Side-chain replacements in a minibinder against a Mesonia ferredoxin subunit

The target is a Mesonia protein annotated as the ferredoxin subunit of a nitrite reductase or a ring-hydroxylating dioxygenase.

Target sequence: MMNRYFTALVSILLLIACSSDNINQNNPYLLDVNVSFTVNTSLPQYTSLNFPSDPVYVSNYGNGGIVIINTGSGYVAWDATDPNHIRNTDCTSMSINGLTLVCSCEDNTYDLFTGNFIKGDELEYTLYNYRVTEVGEGVLKVSNN

Starting sequence of the 87-residue minibinder: NNEAELPGETPEETEQRKEKLQEFLRRLRKLFPIFRKMYKKMRKKARAAAKKGKLTKRIRRHYLQARRQLRMWGQQIGIIKRQLAKY

Backbone model:
């Protein structure tokens, strides 16, 4: 019981760090896809989320899958689709490169903390953001609704 | 004895978290100059456009985005350094 207050305090700090309402612009290149699913960080494919700097790709959600990262002060999640061109068979989703997402077709590059571009010619849009909330001990809900 | 320890962690888990934080800080520091360069570029573009009376919403937005990006990464570097100081 007492140990849960410390865990709850850390969780509150994580929630405060997830302010992203100004990031999601109207975007003509992305489909309007409802997303709501959970991730259990005790499962082998997700245990890296218990540490900062090891992002995880989750397929089959959103436009081109979803990338989740523990920032050391919270969790953030992004659509893995390049928001600056129409998704096609040659550029279905971007690849994780350390703390960035990289579109191999056009070399557009975005940082995983803010979703803002760091490389690319005359880019308009930042990454599409999903809300991450802790709904149980080690259980994260990823949603846009 | 270790201020960085979380409830329920083994000593091995605490050491692993420290190592992950150290690697994270290295990656943040490696990318930080790129964000500074982008901020300066966007600021120069915005100032030039404003002088000509042509500061569009798009140019202003890109400047503000680059400024926020640099600020947030700088703040994160500070947070991680403070966390590491507990070890």
């Amino acid at each position: 019981m007492m140990n849960r207050y410390f865990t709850a305090l850390v969780s509150i700090l994580l929630l405060i760090a997830c302010s992203s309402d100004n990031i999601n612009q109207n975007n003509p290149y992305l489909l309007d896809v409802n997303v709501s699913f959970t991730v259990n960080t005790s499962l082998p494919q997700y245990t890296s989320l218990n540490f900062p700097s090891d992002p995880v790709y989750v397929s089959n959600y959103g436009n081109g899958g979803i990338v989740i990262i523990n920032t050391g002060s919270g969790y953030v999640a992004w659509d893995a689709t390049d928001p600056n061109h129409i998704r096609n068979t040659d550029c279905t989703s971007m690849s994780i490169n350390g703390l960035t997402l990289v579109c191999s077709c056009e070399d557009n590059t975005y940082d995983l903390f803010t979703g803002n571009f760091i490389k690319g010619d005359e880019l308009e849009y930042t990454l599409y953001n999903y809300r991450v909330t802790e709904v149980g001990e080690g259980v994260l809900k990823v949603s846009n609704n | 004895n270790n201020e960085a320890e979380l409830p329920g962690e083994t000593p091995e888990e605490t050491e692993q978290r420290k190592e992950k934080l150290q690697e994270f800080l290295r990656r943040l520091r490696k990318l930080f100059p790129i964000f500074r360069k982008m901020y300066k570029k966007m600021r120069k573009k915005a100032r030039a456009a404003a002088k000509k009376g042509k500061l569009t919403k798009r140019i202003r937005r890109h400047y503000l985005q680059a400024r926020r990006q640099l600020r947030m990464w700088g703040q994160q570097i500070g947070i991680i350094k403070r966390q590491l100081a507990k070890y």

The site on the target consists mostly of loops, with a few strand residues. It mixes hydrophobic side chains, including Phe51, Leu99, Phe113 and Ile118, with polar groups and the acidic Asp54, Asp111 and Glu124. Two binder helices face it.

All structures and binding effects described here are inferred by computation, not observed in experiments. Each step makes one or more replacements in the incumbent, the best design so far, and is judged against it.

Does Leu31→Ile confer improved recognition of the target?

Prediction: No, recognition worsens greatly. Leu31, on the binder's first helix, only grazes target Leu99 and Thr100, yet the variant has no reliable bound pose. Isoleucine branches close to the backbone and may suit the helix less well, but such light contacts do not explain so large a loss. The starting design stays.

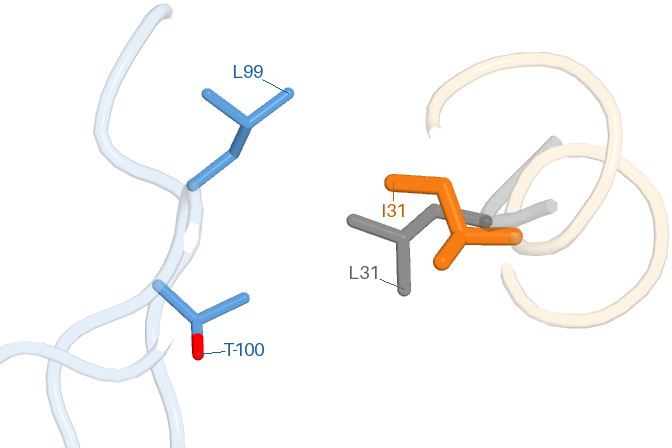
Leu31→Ile near target Leu99 and Thr100, with the old side chain gray, the new one orange and target residues blue. The close-ups each come from a single predicted structure, whose polar contacts are dashed; the description keeps to bonds found in a majority of the models.

Will Lys20→Met/Arg27→Leu let the binder engage the target more strongly?

Prediction: No, far less strongly. In the incumbent, Lys20 rests against target Phe51 and Arg27 against target Leu99. Hydrophobic replacements look compatible with those partners, but the variant cannot be placed with confidence. Losing two positive charges near an acidic site may matter, though neither replacement is tested alone.

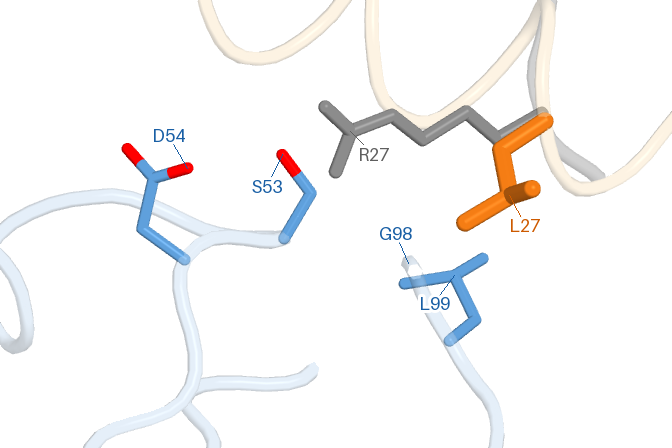
Arg27→Leu beside target Ser53, Asp54, Gly98 and Leu99.

What does Phe24→Trp/Gln69→Ile do to the interaction with the target?

Prediction: It loosens the interaction severely. Binder Phe24 nestles among target Pro52, Ser53, Thr71, Leu99 and Phe113, while Gln69, on the second helix, hydrogen-bonds to target Asp111 and Asn116. No convincing complex emerges for the variant. Tryptophan may be too bulky, and isoleucine's side chain cannot hydrogen-bond; either could be responsible.

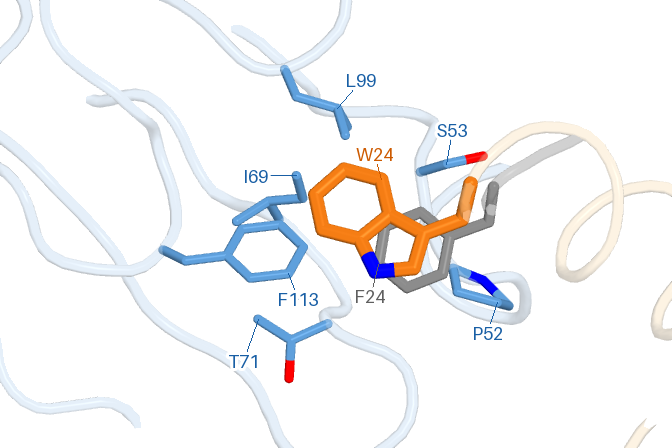
Phe24→Trp among target Pro52, Ser53, Ile69, Thr71, Leu99 and Phe113.

Should Gln65→Arg go into the affinity-maturation round?

Prediction: Yes; it seems to boost binding. Gln65, on the second helix, makes a backbone hydrogen bond to target Asn116. Arginine lies against target Asn116 and Thr126 and hydrogen-bonds to Gln25 and the backbone of Glu124. Its length and multiple donor groups probably bring these partners within reach. This variant becomes the incumbent.

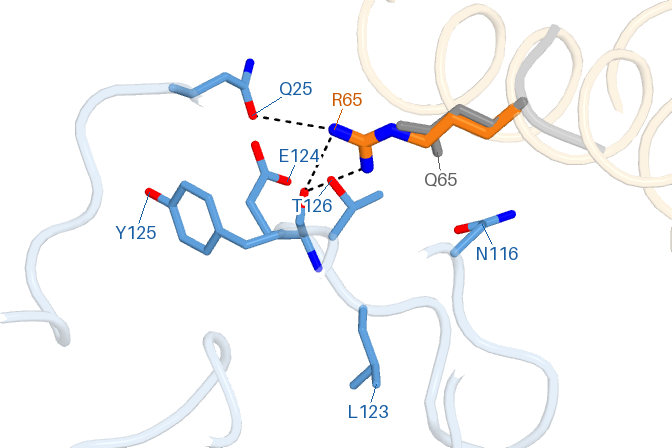
Gln65→Arg with target Gln25, Asn116, Glu124 and Thr126.

Does Arg27→His/Gln83→Trp improve recognition of the target?

Prediction: Yes, recognition improves. His27 gives up arginine's salt bridge to target Asp54 but keeps contact with Leu99, adds Phe113 and hydrogen-bonds to Asp111. Binder Trp83 retains glutamine's hydrogen bond to the target's Gly72 backbone and also meets Phe51 and Pro52. The pose shifts, and the credit cannot be divided. Both replacements are carried forward.

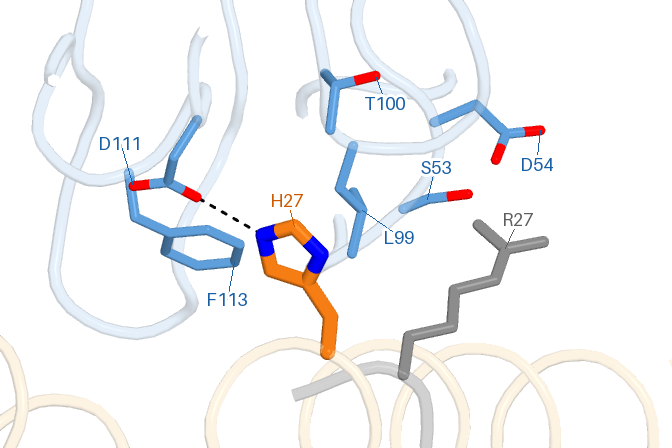
Arg27→His with target Asp54, Leu99, Asp111 and Phe113.

Will Gln69→Ser make the binder hold the target more strongly?

Prediction: No, less strongly. Binder Gln69 lies against target Thr114 and Asn116, hydrogen-bonding to the latter. Serine hydrogen-bonds to both, but the packing goes, the binder shifts, and its His27 loses target Asp111 and Phe113. These losses may outweigh the new bond, and the incumbent stands.

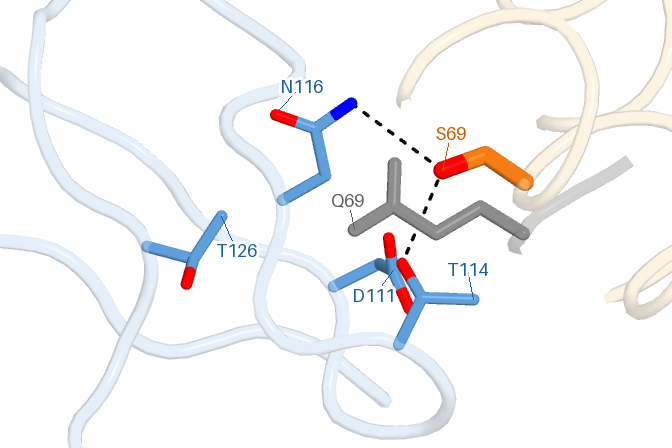
Gln69→Ser near target Asp111, Thr114, Asn116 and Thr126.

How does Arg17→Leu affect the interaction with the target?

Prediction: It loosens the interaction. Either side chain at this first-helix position touches target Phe51, so the local contact explains little. The binder moves, however, separating its His27 from target Asp111 and Phe113 and its Leu31 from target Ile118, which may account for the decline. Arg17 stays.

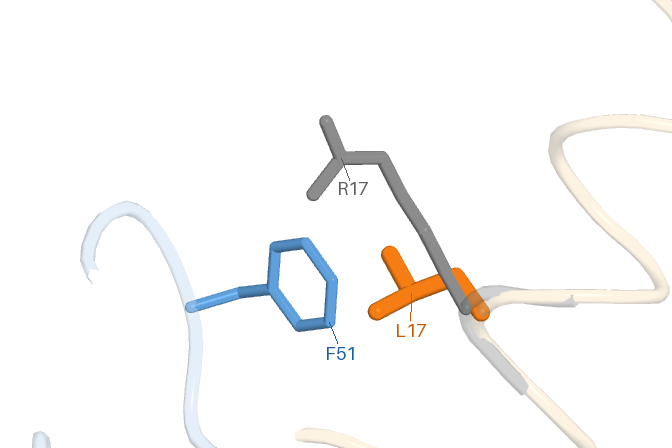
Arg17→Leu beside target Phe51.

Does Glu23→Gly/Arg61→Ala belong in the affinity-maturation round?

Prediction: No; it seems to undermine binding badly. Glycine removes a like-charge encounter between binder Glu23 and target Asp54, but only brushes target Leu99 and may destabilize the first helix. On the second helix, alanine forfeits Arg61's salt bridge to target Glu124 and its contact with Gln25. The two effects cannot be separated, and neither replacement is kept.

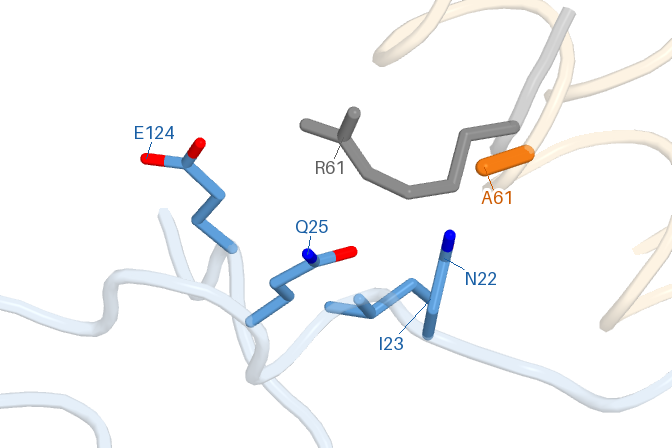
Arg61→Ala with target Asn22, Ile23, Gln25 and Glu124.

Does Arg61→His confer better recognition of the target?

Prediction: No, recognition worsens. In a shifted pose, histidine hydrogen-bonds to target Asp21 in place of arginine's contacts with Gln25 and Glu124. Being shorter and mostly uncharged, it is probably a poor substitute in a salt bridge. The incumbent retains Arg61.

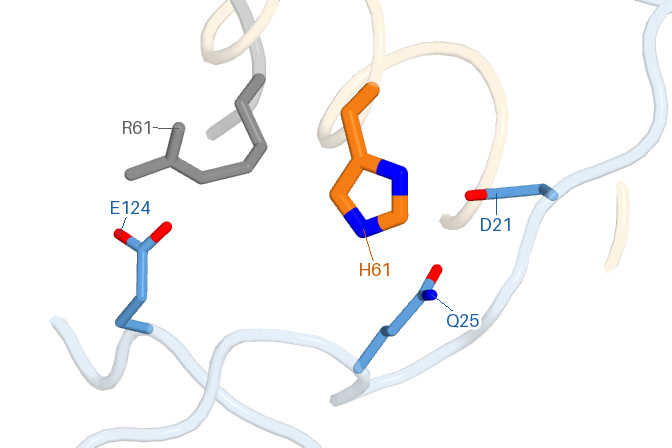
Arg61→His with target Asp21, Gln25 and Glu124.

Will Leu28→Phe let the binder engage the target more strongly?

Prediction: No, less strongly. Leu28, on the first helix, touches target Phe113, whereas phenylalanine finds no lasting partner. The pose changes, and binder His27 and Leu31 lose contacts too. The larger ring may not fit where leucine does, and it is dropped.

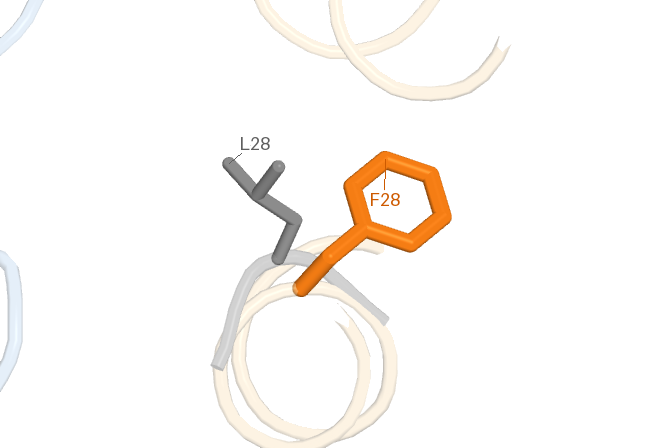
Leu28→Phe, with no target residue near enough to be drawn.

What does Trp73→Val do to the interaction with the target?

Prediction: It tightens the interaction. Trp73, on the second helix, leans on target Asp111 and Thr114; valine instead meets Phe113, a natural partner for a small hydrophobic group. Binder Lys20 gains a backbone hydrogen bond to target Ser53, and binder Phe35 reaches target Thr114. Less bulk may let the helices seat better. Val73 joins the incumbent.

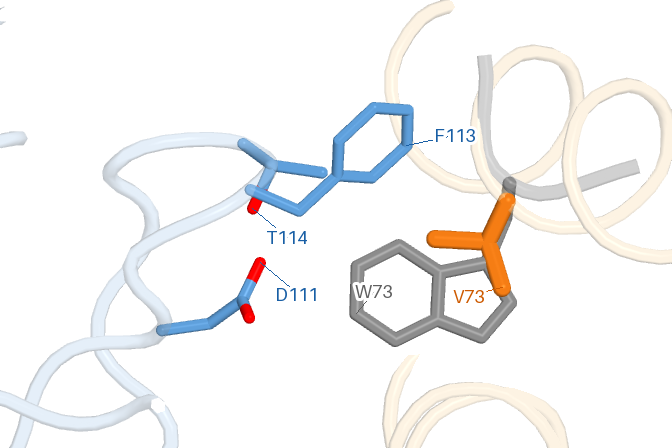
Trp73→Val beside target Asp111, Phe113 and Thr114.

Should Val73→Leu go into the affinity-maturation round?

Prediction: No; it seems to weaken binding. Leucine keeps valine's contact with target Phe113 and adds Thr114, but binder Phe24 loses Phe113 and binder Lys20 loses its bond to Ser53. Together with the tryptophan result, this suggests that larger side chains here disturb their neighbours. Val73 stays.

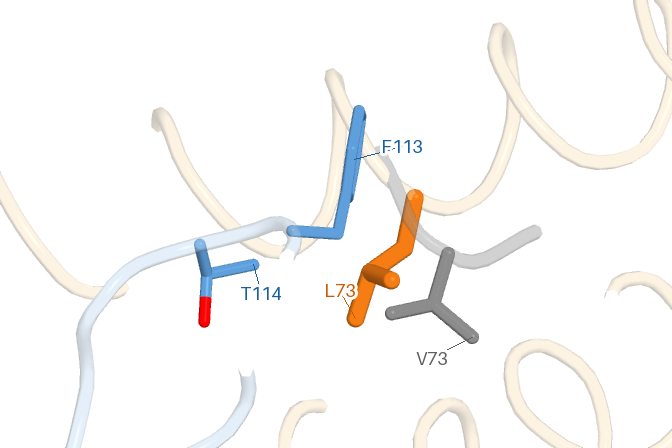
Val73→Leu beside target Phe113 and Thr114.

Does Arg61→Asn/Arg65→Val improve recognition of the target?

Prediction: No, recognition worsens. Both binder arginines engage target Gln25 and Glu124. Asn61 has no stable contact, Val65 touches only target Ile23, and binder His62 also loses its hydrogen bond to Glu124. Short, neutral side chains apparently cannot sustain this polar network, and the pair is set aside.

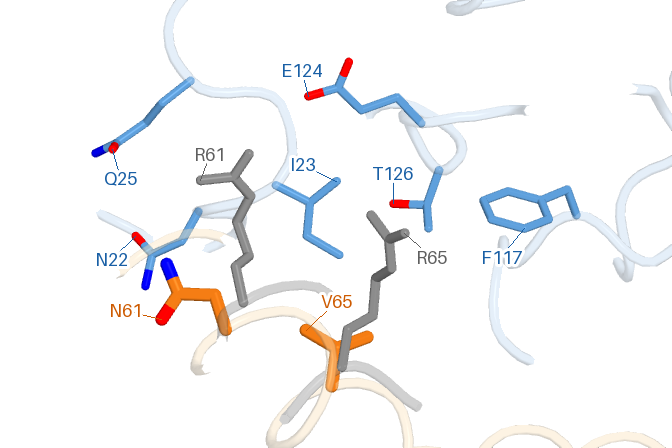
Arg61→Asn/Arg65→Val with target Ile23, Gln25, Glu124 and Thr126.

Will Arg65→Ser make the binder grip the target more strongly?

Prediction: No, less strongly. Serine replaces none of arginine's contacts with target Gln25, Glu124 and Thr126, and as the pose shifts, binder Arg61 loses its salt bridge. Arginine outranks both glutamine and serine here, plausibly through reach and charge, and is retained.

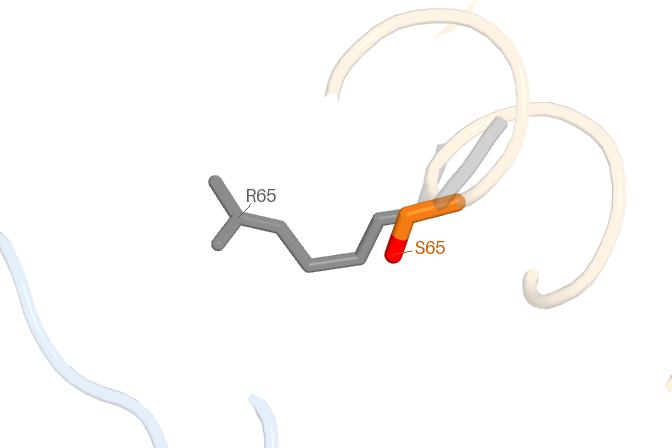
Arg65→Ser, with no target residue close enough to appear.

What does Arg17→Glu/Gln76→Val do to the interaction?

Prediction: It loosens the interaction drastically. Binder Arg17 touches target Phe51 and hydrogen-bonds to the Asn50 backbone; Gln76, on the second helix, touches target Phe113 and hydrogen-bonds to the Thr71 backbone. The variant yields no trustworthy pose and is discarded. Charge reversal, lost hydrogen bonds or both could be the cause.

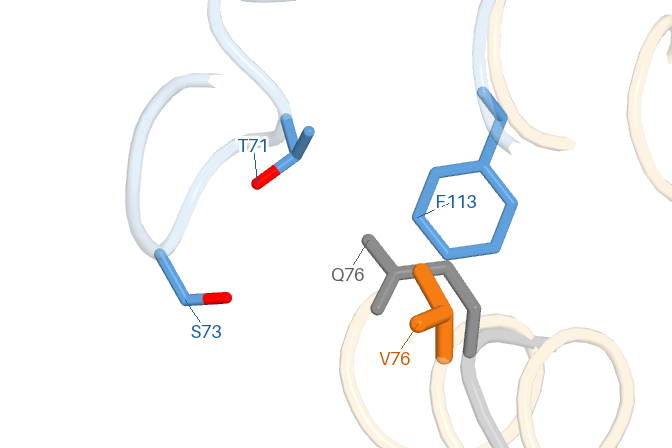
Gln76→Val near target Thr71, Ser73 and Phe113.

Should Gln16→Tyr enter the affinity-maturation round?

Prediction: Optional; binding seems unaffected. On the first helix, tyrosine trades glutamine's contact with target Phe51 for packing and a hydrogen bond at Asp54, while binder Lys20 loses its bond to target Ser53. Gains and losses appear to cancel, and the incumbent keeps Gln16.

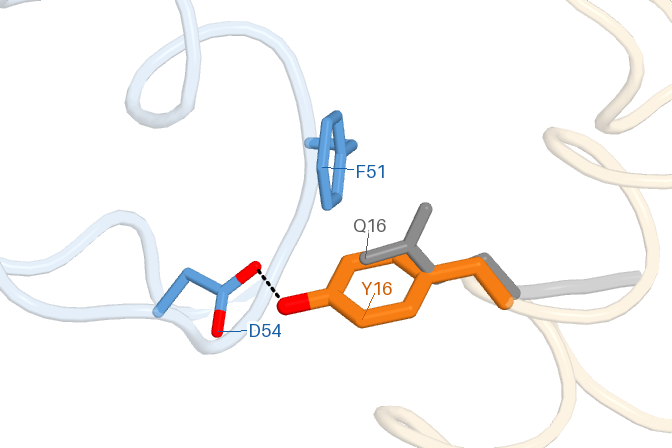
Gln16→Tyr with target Phe51 and Asp54.

Does Met38→Arg confer improved recognition of the target?

Prediction: No; recognition is essentially unchanged. On the first helix, arginine preserves methionine's contact with target Phe117, hydrogen-bonds to the Phe117 and Ile118 backbone, and forms a salt bridge with Asp121. But binder Phe24 and Leu28 both lose target Phe113, perhaps offsetting the polar gains. Met38 stays.

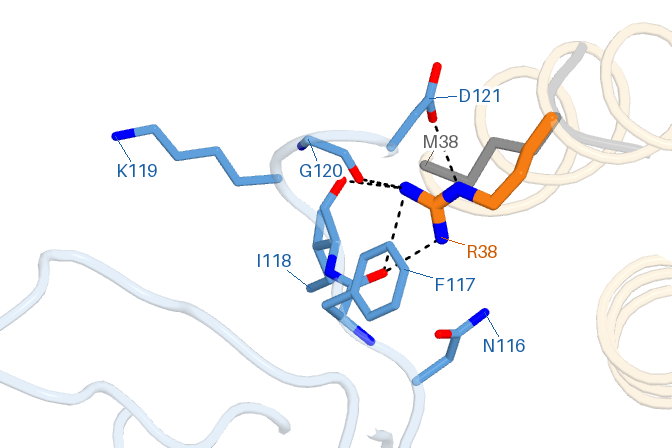
Met38→Arg alongside target Phe117, Ile118 and Asp121.

Will Gln69→Ser/Trp83→Gln let the binder engage the target more strongly?

Prediction: Yes, more strongly. Trp83 has no persistent target contact in this incumbent, and glutamine restores the hydrogen bond to the target's Gly72 backbone. Binder Ser69 still touches target Thr114 and hydrogen-bonds to Asn116, while binder Lys20, Glu23 and Phe24 gain contacts with target Ser53. Serine alone fared worse when the binder carried Trp73, so either its effect depends on context or Gln83 outweighs its cost. Both replacements are kept.

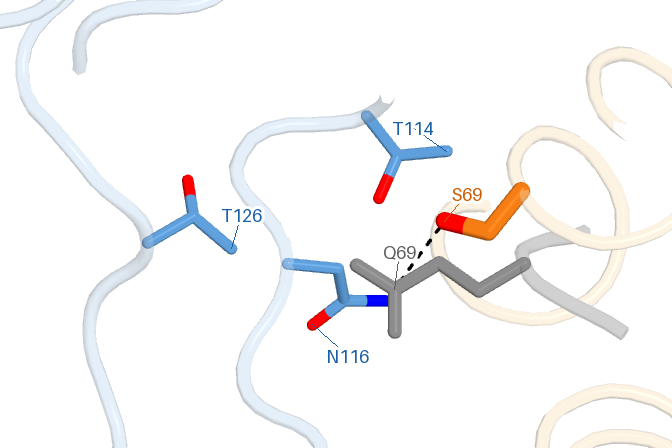
Gln69→Ser with target Thr114, Asn116 and Thr126.

That variant is the best overall. It differs from the start by Arg27→His/Gln65→Arg/Gln69→Ser/Trp73→Val and is predicted to bind far better, with a confidently modelled interface.

Final sequence: NNEAELPGETPEETEQRKEKLQEFLRHLRKLFPIFRKMYKKMRKKARAAAKKGKLTKRIRRHYLRARRSLRMVGQQIGIIKRQLAKY

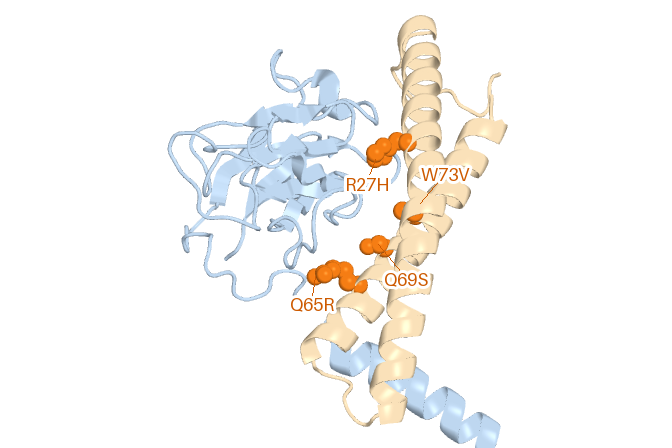
The whole final complex, with the target pale blue, the binder pale orange and side chains that differ from the start as orange spheres.

The predictions favor a closely fitted hydrophobic centre, with binder Phe24, Leu28 and a compact Val73 around target Phe113, and binder Leu31 and Phe35 against target Ile118. Beside it, they favor long, positive side chains at binder positions 61 and 65, facing target Glu124, and arginine at binder position 17, next to target Phe51.

Hydrogen-bonding side chains complete the modelled interface: binder His27 to target Asp111, Ser69 to target Asn116, and Gln76 and Gln83 to the target backbone at Thr71 and Gly72. Support for these comes from paired replacements, so their individual worth is less certain.

The predictions argue against extra bulk at binder positions 28 and 73, isoleucine at 31, and shorter neutral residues at 17, 61 and 65. New polar contacts at binder positions 16 and 38 bring no expected gain, so an added contact is best weighed against what the rest of the interface gives up.